# Shaping a minibinder against a Vibrio transcriptional regulator

How does a small helical protein cover a surface where oily, polar and charged groups lie side by side? The target, a negative regulator of transcription from Vibrio, presents methionine and aromatic rings among asparagines, lysine and arginine. A binder must bury nonpolar surface while compensating the polar groups it strips of water.

Target sequence: MTQEITNVDANVRRDWTKREIMNALEDVGTSVRAISIANGKAPGTYYMVWNNTYRKAQEAIANALELSPEEIWPSRYQPKKGRCDVPNS

Starting 94-residue binder: SEFKENAKILAMIFYGADIEEAEYLYESIYAYAIKKGINTDNLSEEEILKVVLNFRKEPLDDEYFDPEEVLKKDGKEYIKKLREIRKELKEKLQ

All structures and binding effects described here are computed predictions rather than measurements. Substitutions always refer to the binder, and each variant is built on and compared with the current lead, the best design so far.

## Helices 1 and 2 against the target's Lys18, Tyr47 and Met48

Y15Q replaces a helix 1 tyrosine that rests on target Met48. It is predicted to be tolerated, with no real gain, so the starting design remains the lead. Gln15 only grazes the target, but the binder shifts and its Glu20 gains a salt bridge to target Arg33, perhaps offsetting lost packing.

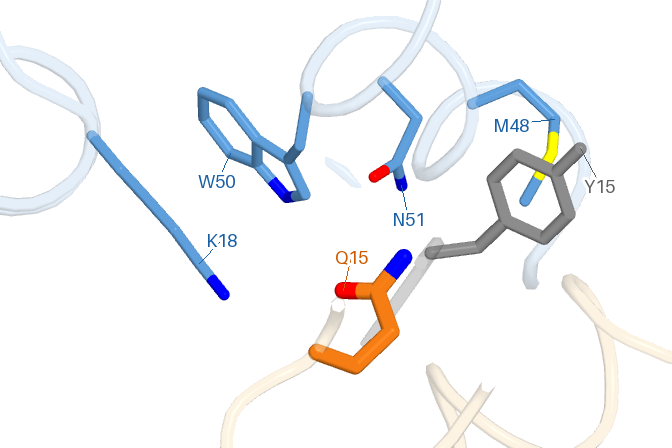
Y15Q near target Met48 and Asn51, with the old binder overlaid on the new pose (old side chain gray, new orange, target blue). Here and below, any dashes link polar atoms that lie close in one sampled model; the text counts only contacts that most of the models share.

F14L/E21D/L25R alters three contacting residues. Binder Phe14 makes a backbone hydrogen bond to target Asn52, and binder Leu25 lies against target Gly44 and Tyr47. Binder Glu21 forms a salt bridge with target Lys18, hydrogen-bonds to Trp50 and leans on Tyr47. Predicted affinity decreases sharply, and no reliable pose emerges. A shorter acid or a charge in a packed position could be responsible.

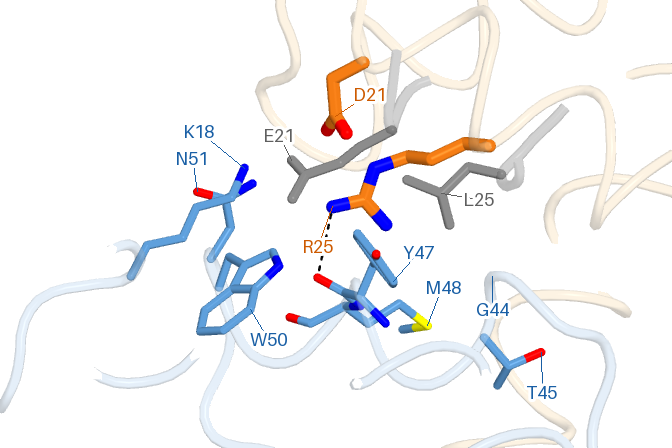
L25R and E21D beside target Lys18, Gly44, Tyr47 and Trp50.

Y15F removes the hydroxyl from the ring on target Met48. Predicted affinity increases, making this the current lead. Phe15 keeps that contact, possibly without the cost of partly burying a polar group.

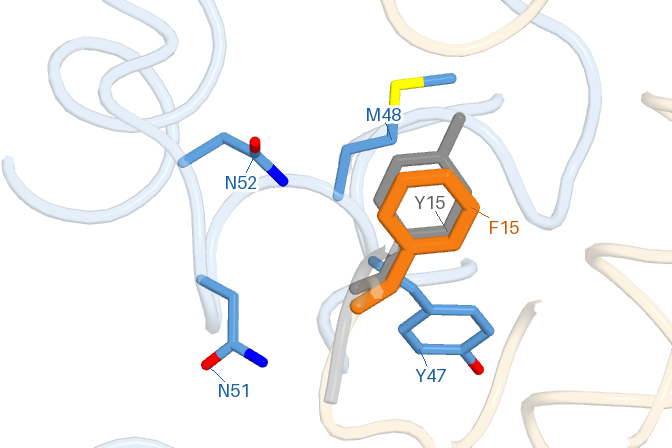
Y15F beside target Tyr47, Met48 and Asn51.

F14D/E21K/D61R changes Phe14, now just brushing target Asn51 and Asn52; Glu21, still paired with target Lys18; and Asp61, a loop residue without a steady partner. The combination is predicted to be severely damaging, leaving no dependable pose. Repulsion between binder Lys21 and target Lys18 is a plausible contributor.

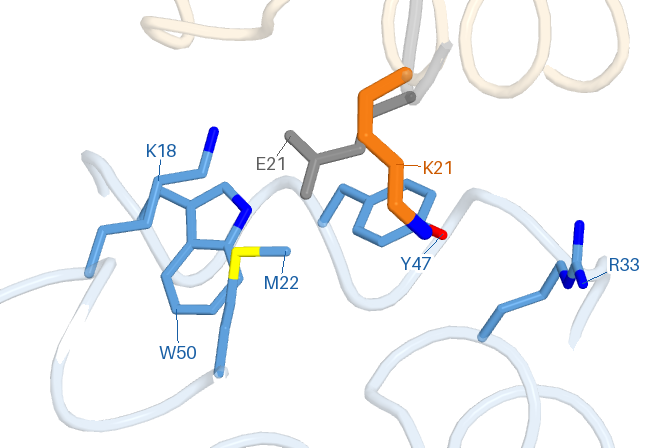
E21K overlaid on the earlier pose, near target Lys18, Tyr47 and Trp50.

In F15M/A17D, the ring on target Met48 becomes a flexible chain, and a loop alanine grazing target Lys18 becomes an acid. Predicted affinity decreases steeply. With no trustworthy pose, the lost ring and the added charge both remain suspects.

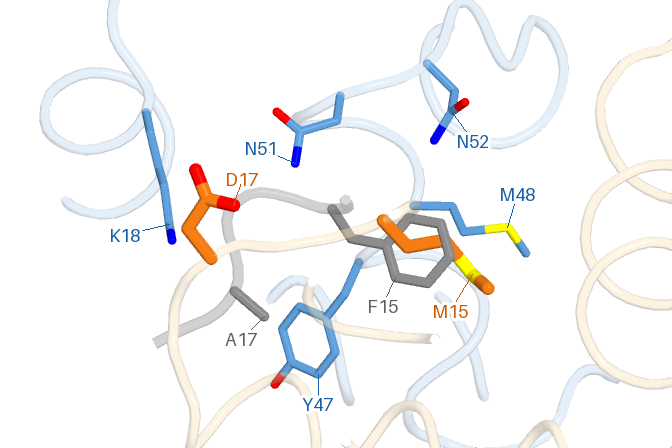
F15M and A17D near target Lys18, Met48 and Asn51.

F15Y/A17K/E21S restores the hydroxyl near target Met48, puts lysine in the loop beside target Lys18, and shortens that residue's glutamate partner to serine. This is predicted to be highly damaging, and the binder cannot be placed with confidence. Trading a salt bridge for a nearby positive charge probably contributes.

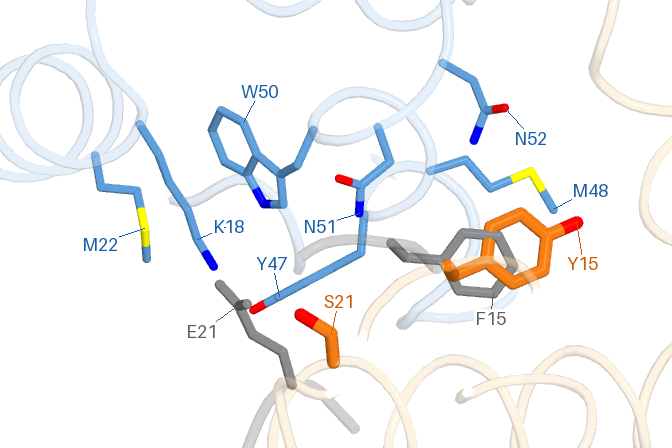
F15Y and E21S with target Lys18, Met48 and Trp50.

## Helices 1 and 3 around the target's Met48 and Asn51

F14Y/D61F adds a hydroxyl to the ring skimming target Asn51 and Asn52, and makes the unengaged loop aspartate aromatic. Predicted affinity increases greatly, and both substitutions enter the current lead. Tyr14 makes a backbone hydrogen bond to target Asn51, while Phe61 finds no stable contact. Helix 1 may sit better, although neither substitution is tested alone.

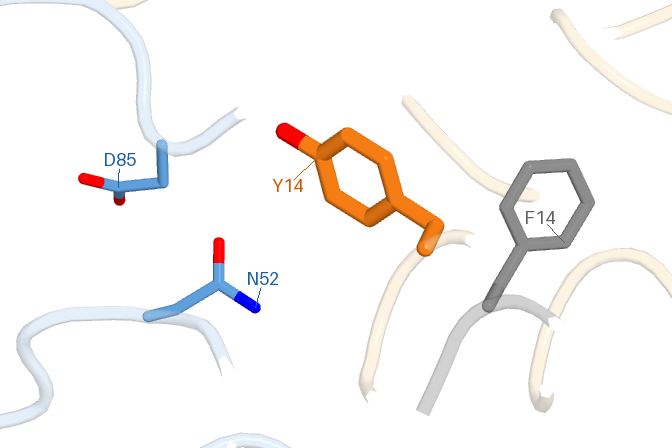
F14Y with target Asn52 and Asp85.

P59L replaces a helix 3 proline lying against target Met48. Predicted affinity decreases, even though Leu59 reaches both Thr45 and Met48 on the target. Proline's compact shape or backbone constraint may matter more than added reach.

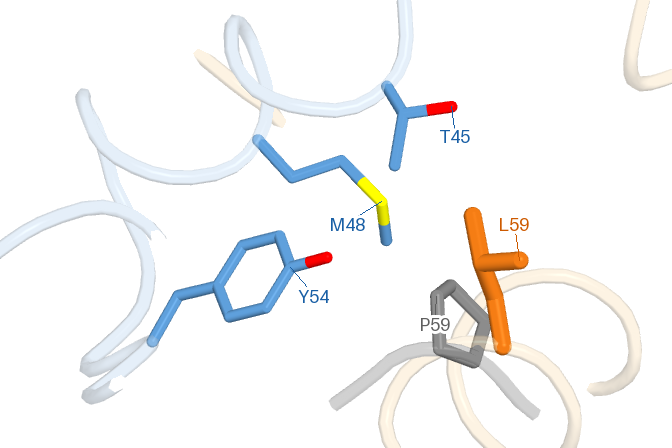
P59L beside target Thr45, Met48 and Tyr54.

F15V/D74M changes Phe15, which now both covers target Met48 and shares a backbone-to-backbone hydrogen bond with target Asn51, along with Asp74, a helix 4 residue lacking steady target contact. The pair is predicted to be very damaging, and no convincing pose results. Short, branched valine probably cannot fill the ring's place, though D74M may also contribute.

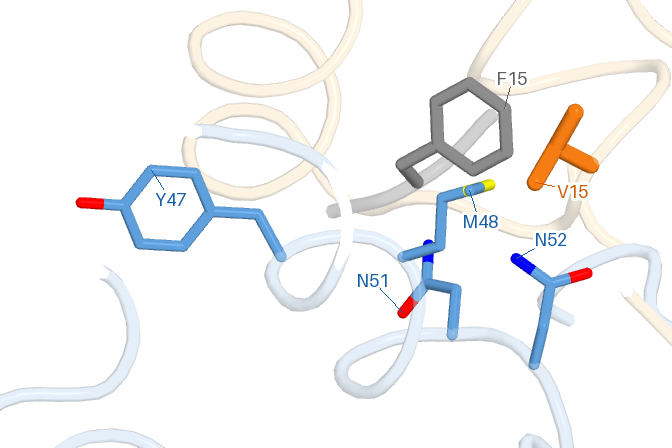
F15V overlaid on the earlier pose, near target Met48 and Asn51.

E2M/F55I/F61D swaps the helix 3 phenylalanine on target Met48 for isoleucine and changes two residues without lasting contacts, Glu2 in helix 1 and Phe61, which reverts to aspartate. The set is predicted to be strongly advantageous and becomes the current lead. Ile55 still touches target Met48. Binder Leu25 now joins it there, binder Pro59 reaches target Thr45, and binder Ile13 gains a backbone hydrogen bond to target Asn51. A smaller residue at 55 may let the surfaces settle closer, but its effect is not isolated.

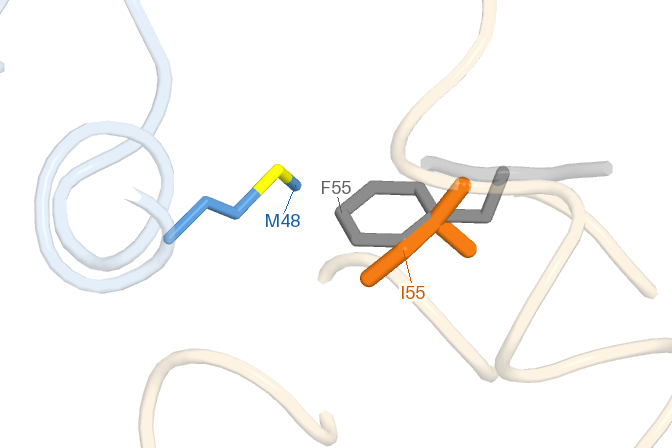
F55I beside target Met48.

F15W enlarges the ring on target Met48, at the residue whose backbone pairs with target Asn51. Predicted affinity decreases markedly. Trp15 touches target Met48 and Asn52 but loses the backbone bond, suggesting that its bulk holds the chains apart.

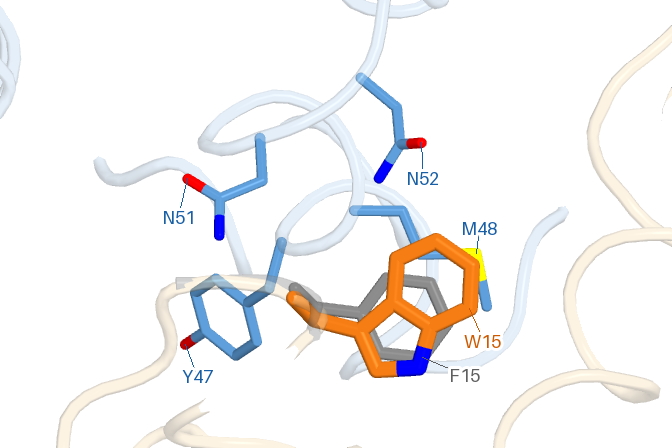
F15W with target Met48, Asn51 and Asn52.

P59L comes up again, with the proline now contacting target Thr45, Met48 and Tyr54. Here it is predicted to be severely damaging. Leucine retains only the Met48 contact, so the larger penalty may reflect a snugger fit with more to lose.

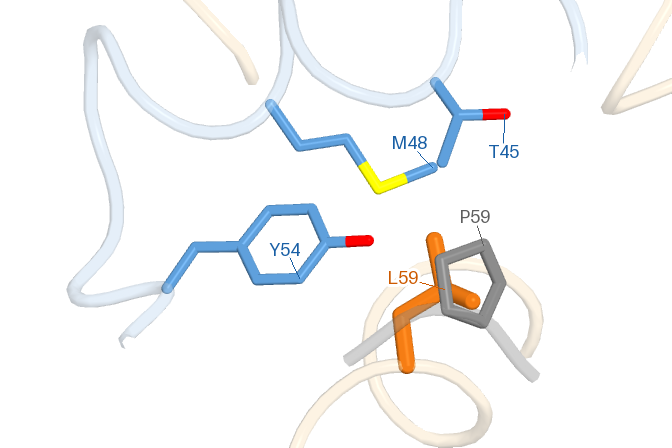
P59L among target Thr45, Met48 and Tyr54.

## Helix 2 and its connection to helix 1

Y24D puts an acid in place of the helix 2 ring lying across target Arg33, Pro43 and Tyr47. Predicted affinity decreases sharply. The binder shifts, and Asp24 touches target Thr53 and forms a salt bridge with target Arg55, while binder residues 13 and 15 lose their bonds to target Asn51. The broad ring apparently helps keep the interface aligned.

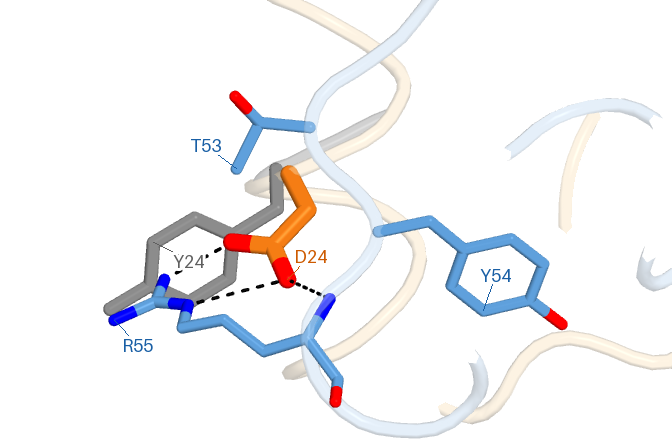
Y24D near target Thr53, Tyr54 and Arg55, with the old binder overlaid on the new pose.

A17E lengthens and charges the loop alanine that lightly touches target Lys18 and Trp50. The change is predicted to be highly damaging. The binder adopts a different pose, with Glu17 engaging target Lys41 and Tyr54. The original arrangement may not accommodate glutamate, and a new salt bridge need not signal improvement.

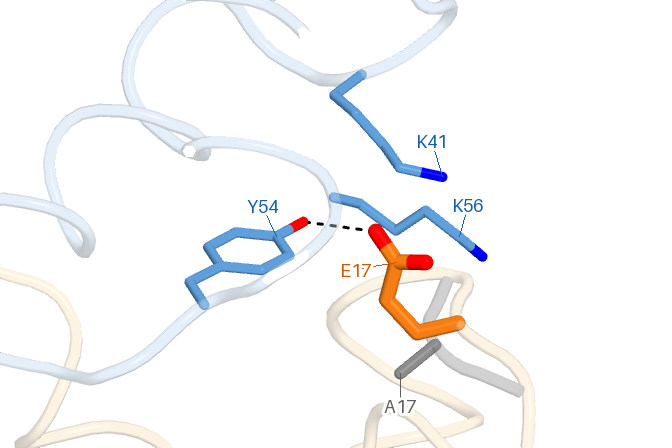
A17E near target Lys41 and Tyr54, with the old binder overlaid on the new pose.

F15T/A17I/D18G removes the ring on target Met48 and alters two loop residues that brush target Lys18. Predicted affinity decreases greatly. Thr15 still meets Met48 and contacts appear elsewhere, but hydrogen bonds to target Asn51, Lys18 and Trp50 disappear. The substitutions probably distort the end of helix 1 and its loop.

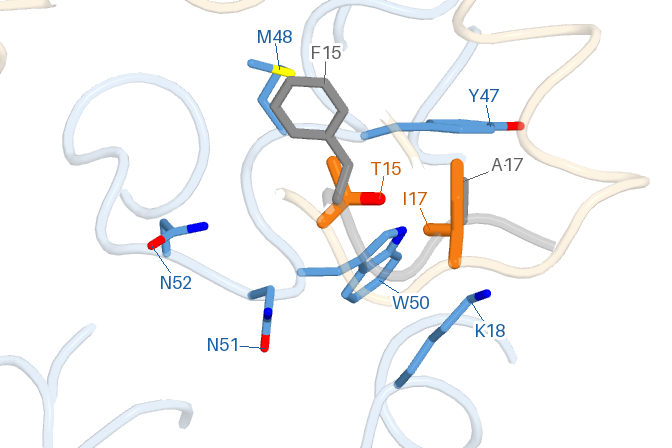
F15T and A17I with target Lys18, Met48, Trp50 and Asn51.

G16A/E20K adds a methyl to the loop glycine whose backbone bonds to target Lys18, and reverses a helix 2 charge at the fringe of target Arg33. The pair is predicted to be damaging. Ala16 keeps its bond and presses on target Asn51, which loses its bonds to binder residues 13 and 15. The methyl may crowd this spot, although Lys20, which has no steady contact, could also be unfavorable near arginine.

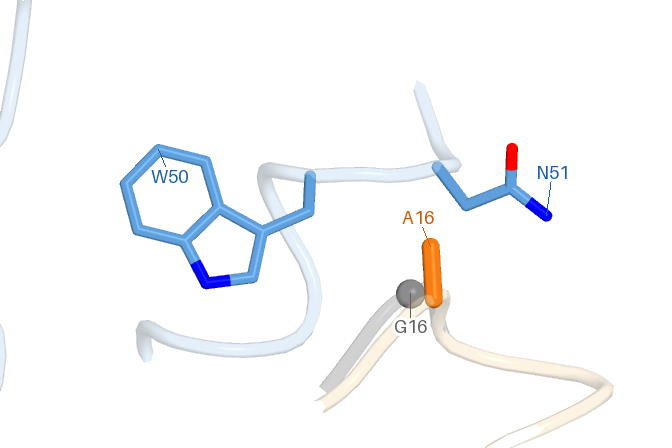
G16A beside target Trp50 and Asn51.

I13H/F15Y/E20D changes two helix 1 residues bonded through their backbones to target Asn51, plus the glutamate near target Arg33. Predicted affinity decreases. His13 keeps its bond, Tyr15 stays on target Met48 but loses its own, and Asp20 has no stable partner. The result fits the earlier preference for phenylalanine over tyrosine without isolating it.

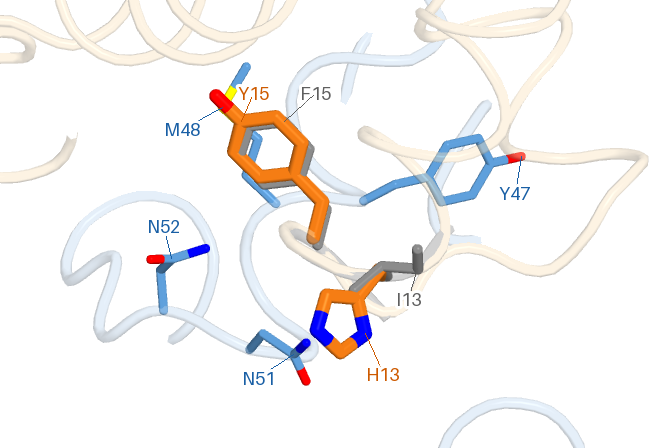
F15Y and I13H near target Met48, Asn51 and Asn52.

## The interface as a whole

The best design is the lead produced by E2M/F55I/F61D. It differs from the start by E2M/F14Y/Y15F/F55I, with much higher predicted affinity and a confidently modelled interface.

Final sequence: SMFKENAKILAMIYFGADIEEAEYLYESIYAYAIKKGINTDNLSEEEILKVVLNIRKEPLDDEYFDPEEVLKKDGKEYIKKLREIRKELKEKLQ

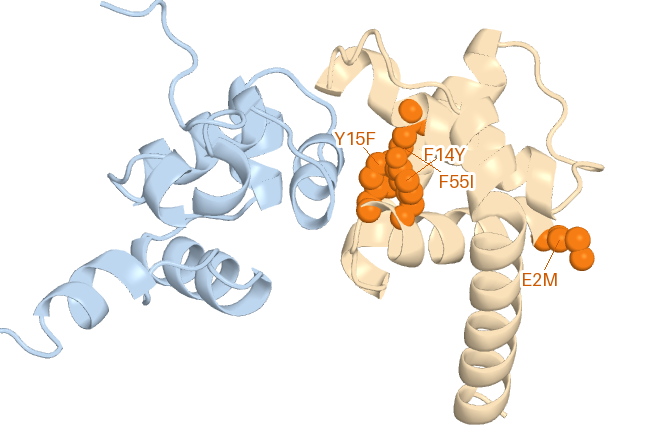
The final complex, with the target pale blue, the binder pale orange and side chains that differ from the start as orange spheres.

The predictions favor a closely fitted nonpolar cluster around target Met48, built from binder Phe15, Leu25, Ile55, Pro59 and Leu60. Phenylalanine is the best residue tried at 15, although glutamine matches tyrosine in a shifted pose, and proline outperforms leucine at 59. Nearby, the favored design bonds the backbones of binder Ile13, Tyr14 and Phe15 to target Asn51, followed by a small Gly16 and Ala17 in the binder's loop.

On helix 2, the models favor an aromatic Tyr24 across target Arg33, Pro43 and Tyr47, and an acidic Glu21 reaching target Lys18 and Trp50, though Glu21 is only ever replaced alongside other residues. They argue against tryptophan at binder position 15, larger or charged residues at 17, and an acid at 24. Extra contacts are generally a poor trade in these predictions when they cost the backbone hydrogen bonds to target Asn51.